Interviewer: The target is a thioredoxin family protein, and the sequence shown may be one domain of it: MSRTNVSQYFGKGLSPEQFMEGMEKNKEAFRSGYDQFVWSSEEDREFFESLNHRDDLRVLILAADWCGDVVRNVPVVFRALENSGIPTEVLILENHQALMDDFLTMGGRAVPIVIFADTGGHVLGHWGPRPAHVQQIMIEFKRENPDREADDYQEKIAVARKEMAEKYGEGTEVHPVIVQELRELISGF
The parent at the outset is a 66-residue minibinder: DAEADSPAGRETLEKAQFYFLRVVMRGDKSDPAARAEAERYFEKVEANPKLKKRFKRWVLDLDPMQ
Every structure and every outcome discussed here comes from computation, not from a measurement. The first mutant changes Asp63 to Phe. What does the aspartate do before the replacement?

Designer: Asp63 sits in the binder's C-terminal loop. It forms a salt bridge with the target's Lys142, its backbone hydrogen-bonds with Arg109 and Arg130, and it lies against Gly108 and Ala110.

Interviewer: And with phenylalanine there?

Designer: The replacement is predicted to be severely damaging, so the parent stays. The model no longer places the mutant reliably on the target, so there are no new contacts to read. A likely reason is charge: phenylalanine cannot pair with Lys142.

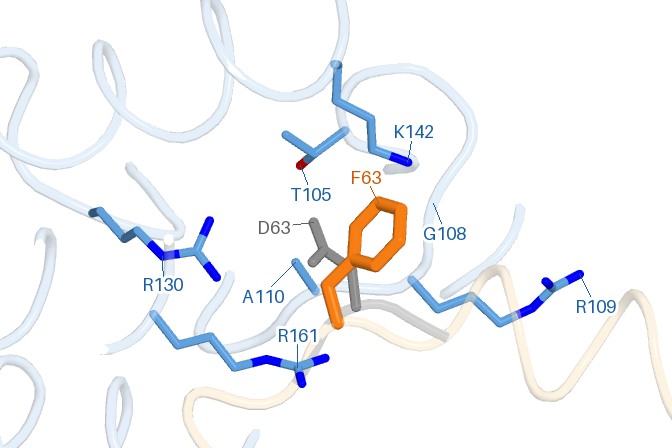
Asp63 to Phe, with the old side chain gray, the new one orange and target residues, including Arg109, Arg130 and Lys142, in blue. Throughout, dashed lines are the polar contacts of just the one model drawn; the description keeps to bonds found in a majority of the models.

Interviewer: The next mutant carries two replacements, Gln17 to Lys and Met65 to Phe. Where are they?

Designer: Gln17 is in helix 1, only just within reach of the target's Gln97. Met65 is in the C-terminal loop, against Asp69, Met164, Ala165 and Tyr168, with a backbone hydrogen bond to Gly68.

Interviewer: How does the pair fare?

Designer: Computed binding goes up, and this mutant becomes the parent. Lys17 now rests on Gln97, while Phe65 lies against Arg161 and Met164. There are losses too, such as the hydrogen bond from Trp58 to Gln97. The contacts don't explain the gain clearly, and the two replacements can't be credited separately.

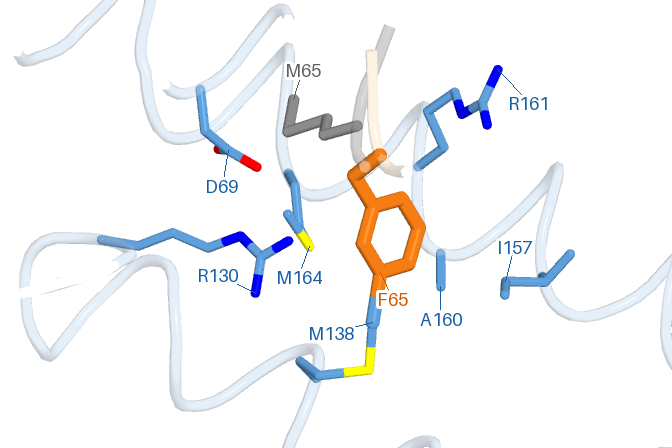
Met65 to Phe, near target residues Asp69, Arg161 and Met164.

Interviewer: Now Lys56 to Asp, in helix 3. What is at stake?

Designer: Lys56 makes a salt bridge with the target's Glu149.

Interviewer: What does the aspartate do instead?

Designer: It is predicted to impair binding, and the parent is kept. Asp56 finds no stable partner on the target. The probable cause is that an acid now faces Glu149, where a base had been.

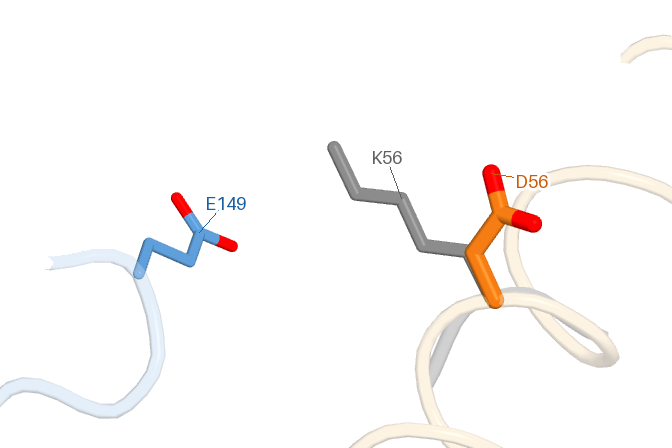
Lys56 to Asp, opposite the target's Glu149.

Interviewer: Next, Phe65 to Ile. That revisits the loop position that has just changed.

Designer: Yes. In the current parent, Phe65 touches Arg161 and Met164. Isoleucine is also hydrophobic, but smaller and not aromatic.

Interviewer: Does the ring matter?

Designer: Apparently not much: the replacement is predicted to be tolerated, with binding about level, and the parent is unchanged. Ile65 touches Gly68, Asp69, Arg161 and Met164, and regains the backbone hydrogen bond to Gly68. The salt bridge from Lys56 to Glu149 disappears in this model, yet the prediction holds. Hydrophobic character is probably what counts at position 65.

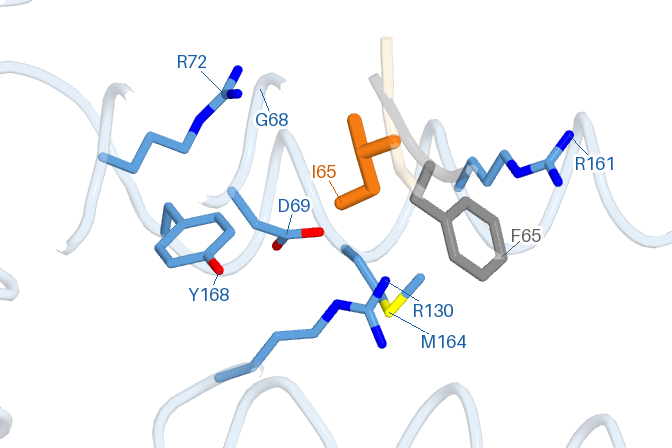
Phe65 to Ile, among target residues Gly68, Asp69, Arg161 and Met164.

Interviewer: Another double mutant: Phe18 to Trp and Asp63 to Ser. What do the old residues touch?

Designer: Phe18, in helix 1, lies against the target's Glu94. Asp63 now pairs with Arg130 in a salt bridge, touches Ala110 and keeps its backbone hydrogen bond with Arg109.

Interviewer: And the result?

Designer: This mutant is less likely to bind, by the model, so the parent remains. Trp18 keeps Glu94 and adds a hydrogen bond to Asn95. Ser63 loses all the aspartate's contacts and has only a marginal one with Arg161. The missing negative charge is a plausible cause, but this pair alone can't separate the two replacements.

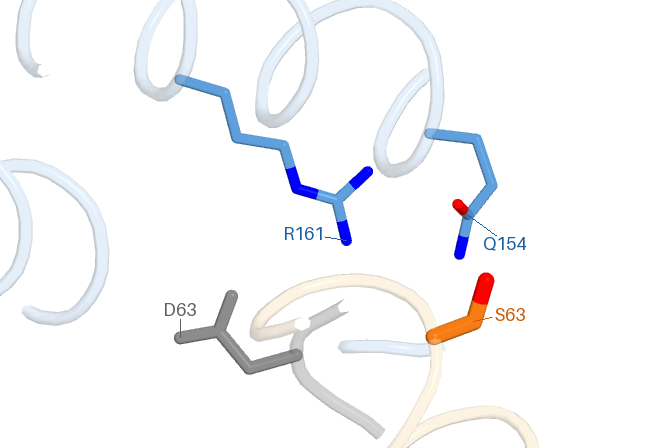
Asp63 to Ser, with the old binder laid onto the new pose and target residues Gln154 and Arg161 drawn.

Interviewer: Then Met25 to Trp together with Leu62 to Lys?

Designer: Met25, in helix 1, sits against the target's Trp66. Leu62, in the C-terminal loop, covers part of Arg109.

Interviewer: What happens to those contacts?

Designer: Computed binding goes down sharply, and the parent stands. Neither new side chain can be placed with any confidence. Lys62 would bring a positive charge towards Arg109, which may contribute, but the share due to Trp25 is unknown.

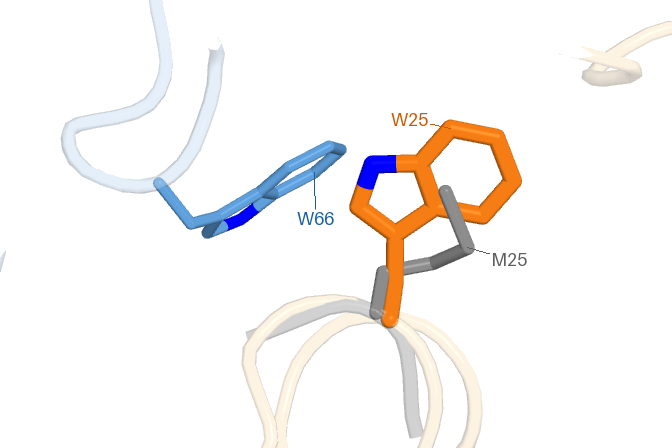
Met25 to Trp, laid onto the earlier design's pose beside the target's Trp66.

Interviewer: Phe18 comes up again, this time alone, as Phe18 to His.

Designer: The starting point is the same: the phenylalanine ring against Glu94.

Interviewer: Is histidine an acceptable substitute?

Designer: It is predicted to be damaging, though not drastically, and the parent is retained. His18 still touches Glu94, and its side chain even hydrogen-bonds to that residue's backbone. Leu21, one helical turn along, loses its contact with Gln97. Histidine is more polar than phenylalanine, so weaker hydrophobic contact is a reasonable guess.

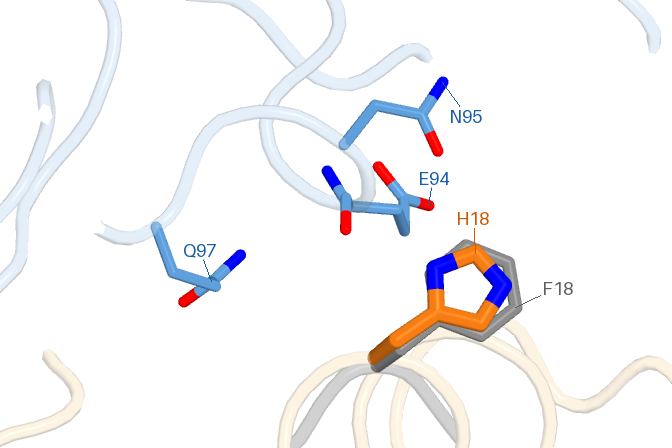
Phe18 to His, near target residues Glu94, Asn95 and Gln97.

Interviewer: Now Pro64 to Phe, in the C-terminal loop. What does the proline contribute?

Designer: Very little in the current parent: a marginal contact with the target's Arg161.

Interviewer: And the phenylalanine?

Designer: It is predicted to improve binding, and this mutant becomes the new parent. Phe64 reaches Trp66, Leu93, Arg109, Ala110 and Val111, and its backbone hydrogen-bonds to Arg161. Nearby, Asp63 exchanges its salt bridge with Arg130 for ones with Lys142 and Arg148. The likely benefit is reach: the longer side chain finds contacts that proline does not.

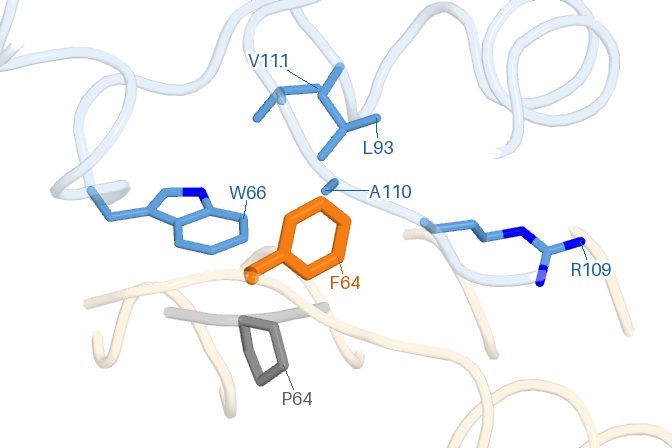
Pro64 to Phe, among target residues Trp66, Leu93, Arg109, Ala110 and Val111.

Interviewer: Back to helix 1, with Leu21 to Val and Arg26 to Ile in one mutant.

Designer: Leu21 touches Trp66, Leu93, Glu94 and Gln97. Arg26 forms salt bridges with the target's Glu24 and Asp65, and also contacts Lys25 and Trp66.

Interviewer: Can the interface absorb both changes?

Designer: Not according to the model: the pair is predicted to be highly damaging, and the parent carries on. No trustworthy placement of either residue emerges. Isoleucine has no charge to offer Glu24 and Asp65, which may explain much of the loss, although valine's part is not isolated.

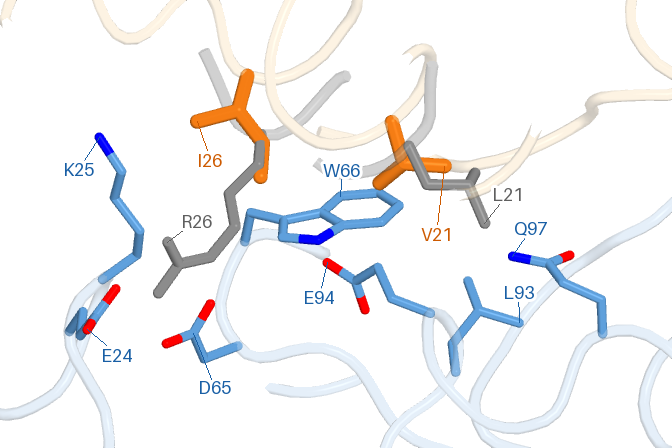
Leu21 to Val and Arg26 to Ile, near target residues Glu24, Asp65, Trp66 and Leu93.

Interviewer: Arg40 to Glu, in helix 2, reverses a charge. What does Arg40 touch?

Designer: Nothing on the target with any consistency.

Interviewer: So does the reversal register?

Designer: Hardly. Computed binding stays about where it was, and the parent is not replaced. Glu40 makes no lasting contact either, which probably explains the indifference.

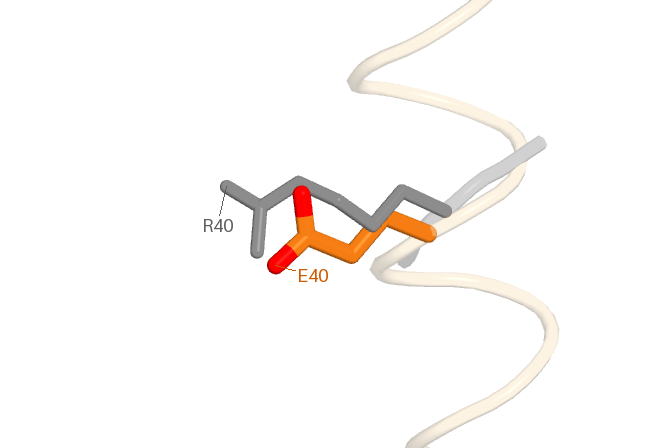
Arg40 to Glu, with no target residue close enough to be drawn.

Interviewer: Next, two methionines: Leu21 to Met and Phe64 to Met.

Designer: Both old residues lie against Trp66 and Leu93. Leu21 also touches Glu94 and Gln97, and Phe64 also covers Arg109, Ala110 and Val111.

Interviewer: Does methionine hold those contacts?

Designer: Largely, and the mutant is predicted to be tolerated, level with the parent, which stays. Both methionines keep the same side-chain neighbors, though the backbone hydrogen bond from position 64 to Arg161 goes, and Phe65 loses some contacts. Methionine is also long and hydrophobic, a likely reason for the even result.

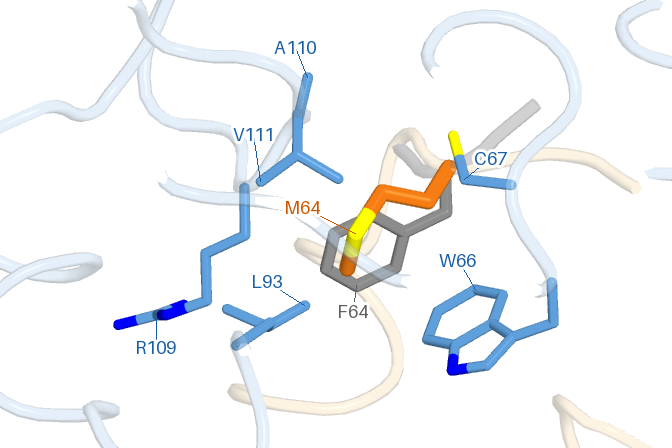
Phe64 to Met, near target residues Trp66, Leu93, Arg109, Ala110 and Val111.

Interviewer: Leu62 to Tyr, paired with Gln66 to Glu at the C-terminus?

Designer: Leu62 touches Arg109, and Gln66 rests on Trp66 of the target.

Interviewer: What do the replacements do?

Designer: They are predicted to be severely damaging together, so the parent is kept. Oddly, Tyr62 gains contacts, reaching Trp66 and Leu93 as well as Arg109. Glu66 has only faint ones, and the salt bridge from Lys56 to Glu149 is lost. These changes don't account for so large a drop, and neither replacement can be blamed individually.

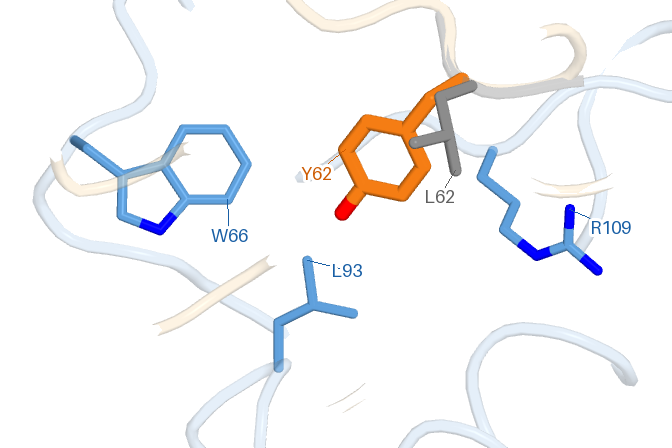
Leu62 to Tyr, near target residues Trp66, Leu93 and Arg109.

Interviewer: Phe64 to Gln, then. A polar side chain replaces the ring.

Designer: It gives up a residue touching Trp66, Leu93, Arg109, Ala110 and Val111.

Interviewer: Is that costly?

Designer: Surprisingly, no: computed binding is essentially unchanged, and the parent stays. Gln64 settles elsewhere, with a side-chain hydrogen bond to the backbone of Thr105, a backbone hydrogen bond to Arg130, and contacts with Met138 and Lys142. Its length and polarity probably let it find these substitutes.

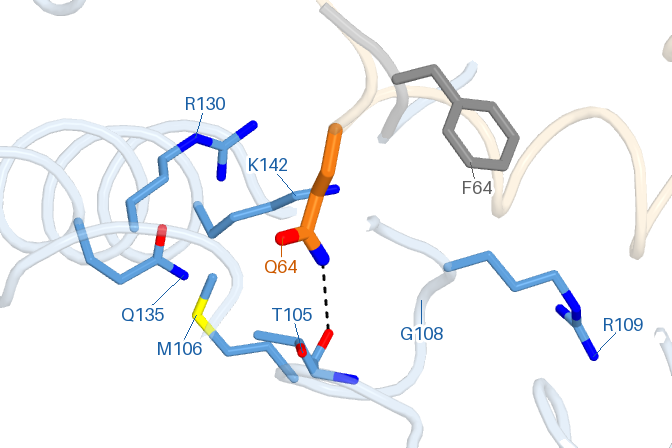
Phe64 to Gln, with the old binder laid onto the new pose near target residues Thr105, Arg130 and Lys142.

Interviewer: Glu14 to Gln, with Leu21 to Met again?

Designer: Glu14, in helix 1, only grazes Gln97. Leu21 has its usual neighbors: Trp66, Leu93, Glu94 and Gln97.

Interviewer: Does the pair shift the prediction?

Designer: No, it is predicted to be neutral, and the parent remains. Gln14 gains a backbone hydrogen bond to Gln97, Met21 keeps all four neighbors, and Gln66 loses Trp66. Similar hydrophobic contact at position 21 fits the result.

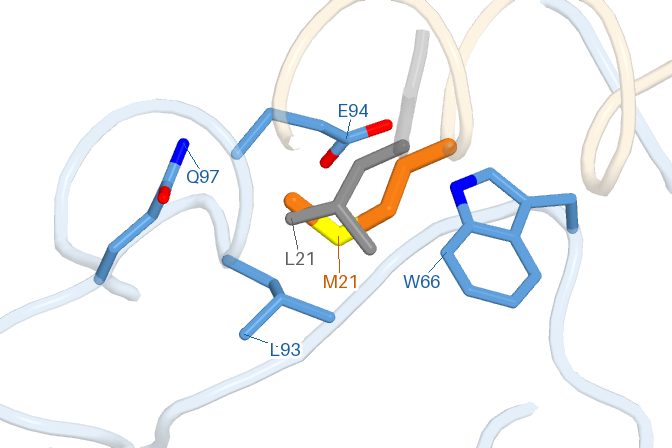
Leu21 to Met, among target residues Trp66, Leu93, Glu94 and Gln97.

Interviewer: Now Asp63 to Ser with Phe64 to Gln.

Designer: Asp63 holds salt bridges with Lys142 and Arg148, plus its backbone hydrogen bond with Arg109. Phe64 has the hydrophobic contacts already described.

Interviewer: How does this combination compare with glutamine alone?

Designer: Far worse: the pair is much less likely to bind, by the model, and the parent is unchanged. Neither residue gets a dependable position. Since glutamine alone is neutral, suspicion falls on losing the acid, or on the two changes acting together.

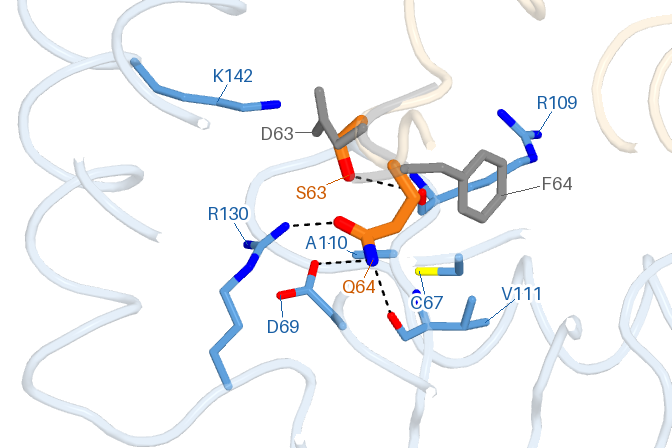
Asp63 to Ser and Phe64 to Gln, near target residues Arg109, Arg130 and Lys142.

Interviewer: Which design stands at the end?

Designer: The parent with Lys17, Phe64 and Phe65, predicted to bind far better than the starting design: DAEADSPAGRETLEKAKFYFLRVVMRGDKSDPAARAEAERYFEKVEANPKLKKRFKRWVLDLDFFQ

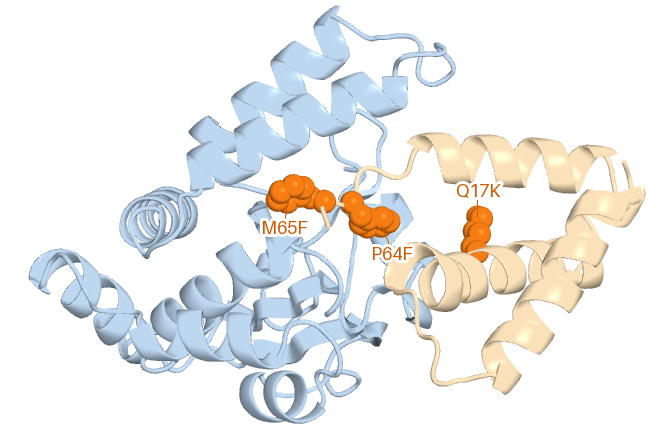
The whole final complex, with the target pale blue, the binder pale orange and the side chains that differ from the start shown as orange spheres.

Interviewer: What does this target want from a binder?

Designer: The predictions favor a hydrophobic helix 1 face with one key charge. Phe18 suits Glu94 better than histidine does. Leu21 lies against Trp66 and Leu93, and methionine seems acceptable there, though it is tested only in pairs. Met25 also meets Trp66. Arg26 answers the acids Glu24 and Asp65, so a base belongs there.

In the C-terminal loop, the predictions favor an acid at position 63, facing Lys142 and Arg148; every mutant without it does worse. Position 64 wants a side chain with reach: phenylalanine is modelled as better than proline, and glutamine matches it. Position 65 accepts phenylalanine or isoleucine, both hydrophobic. Leucine at 62 is the safe choice, since both mutants that change it fail badly, each alongside another replacement.

Interviewer: And what should be avoided?

Designer: An acid at position 56, near Glu149, and, more tentatively, a base at 62, near Arg109. Position 40 touches nothing, so changes there are expected to matter little.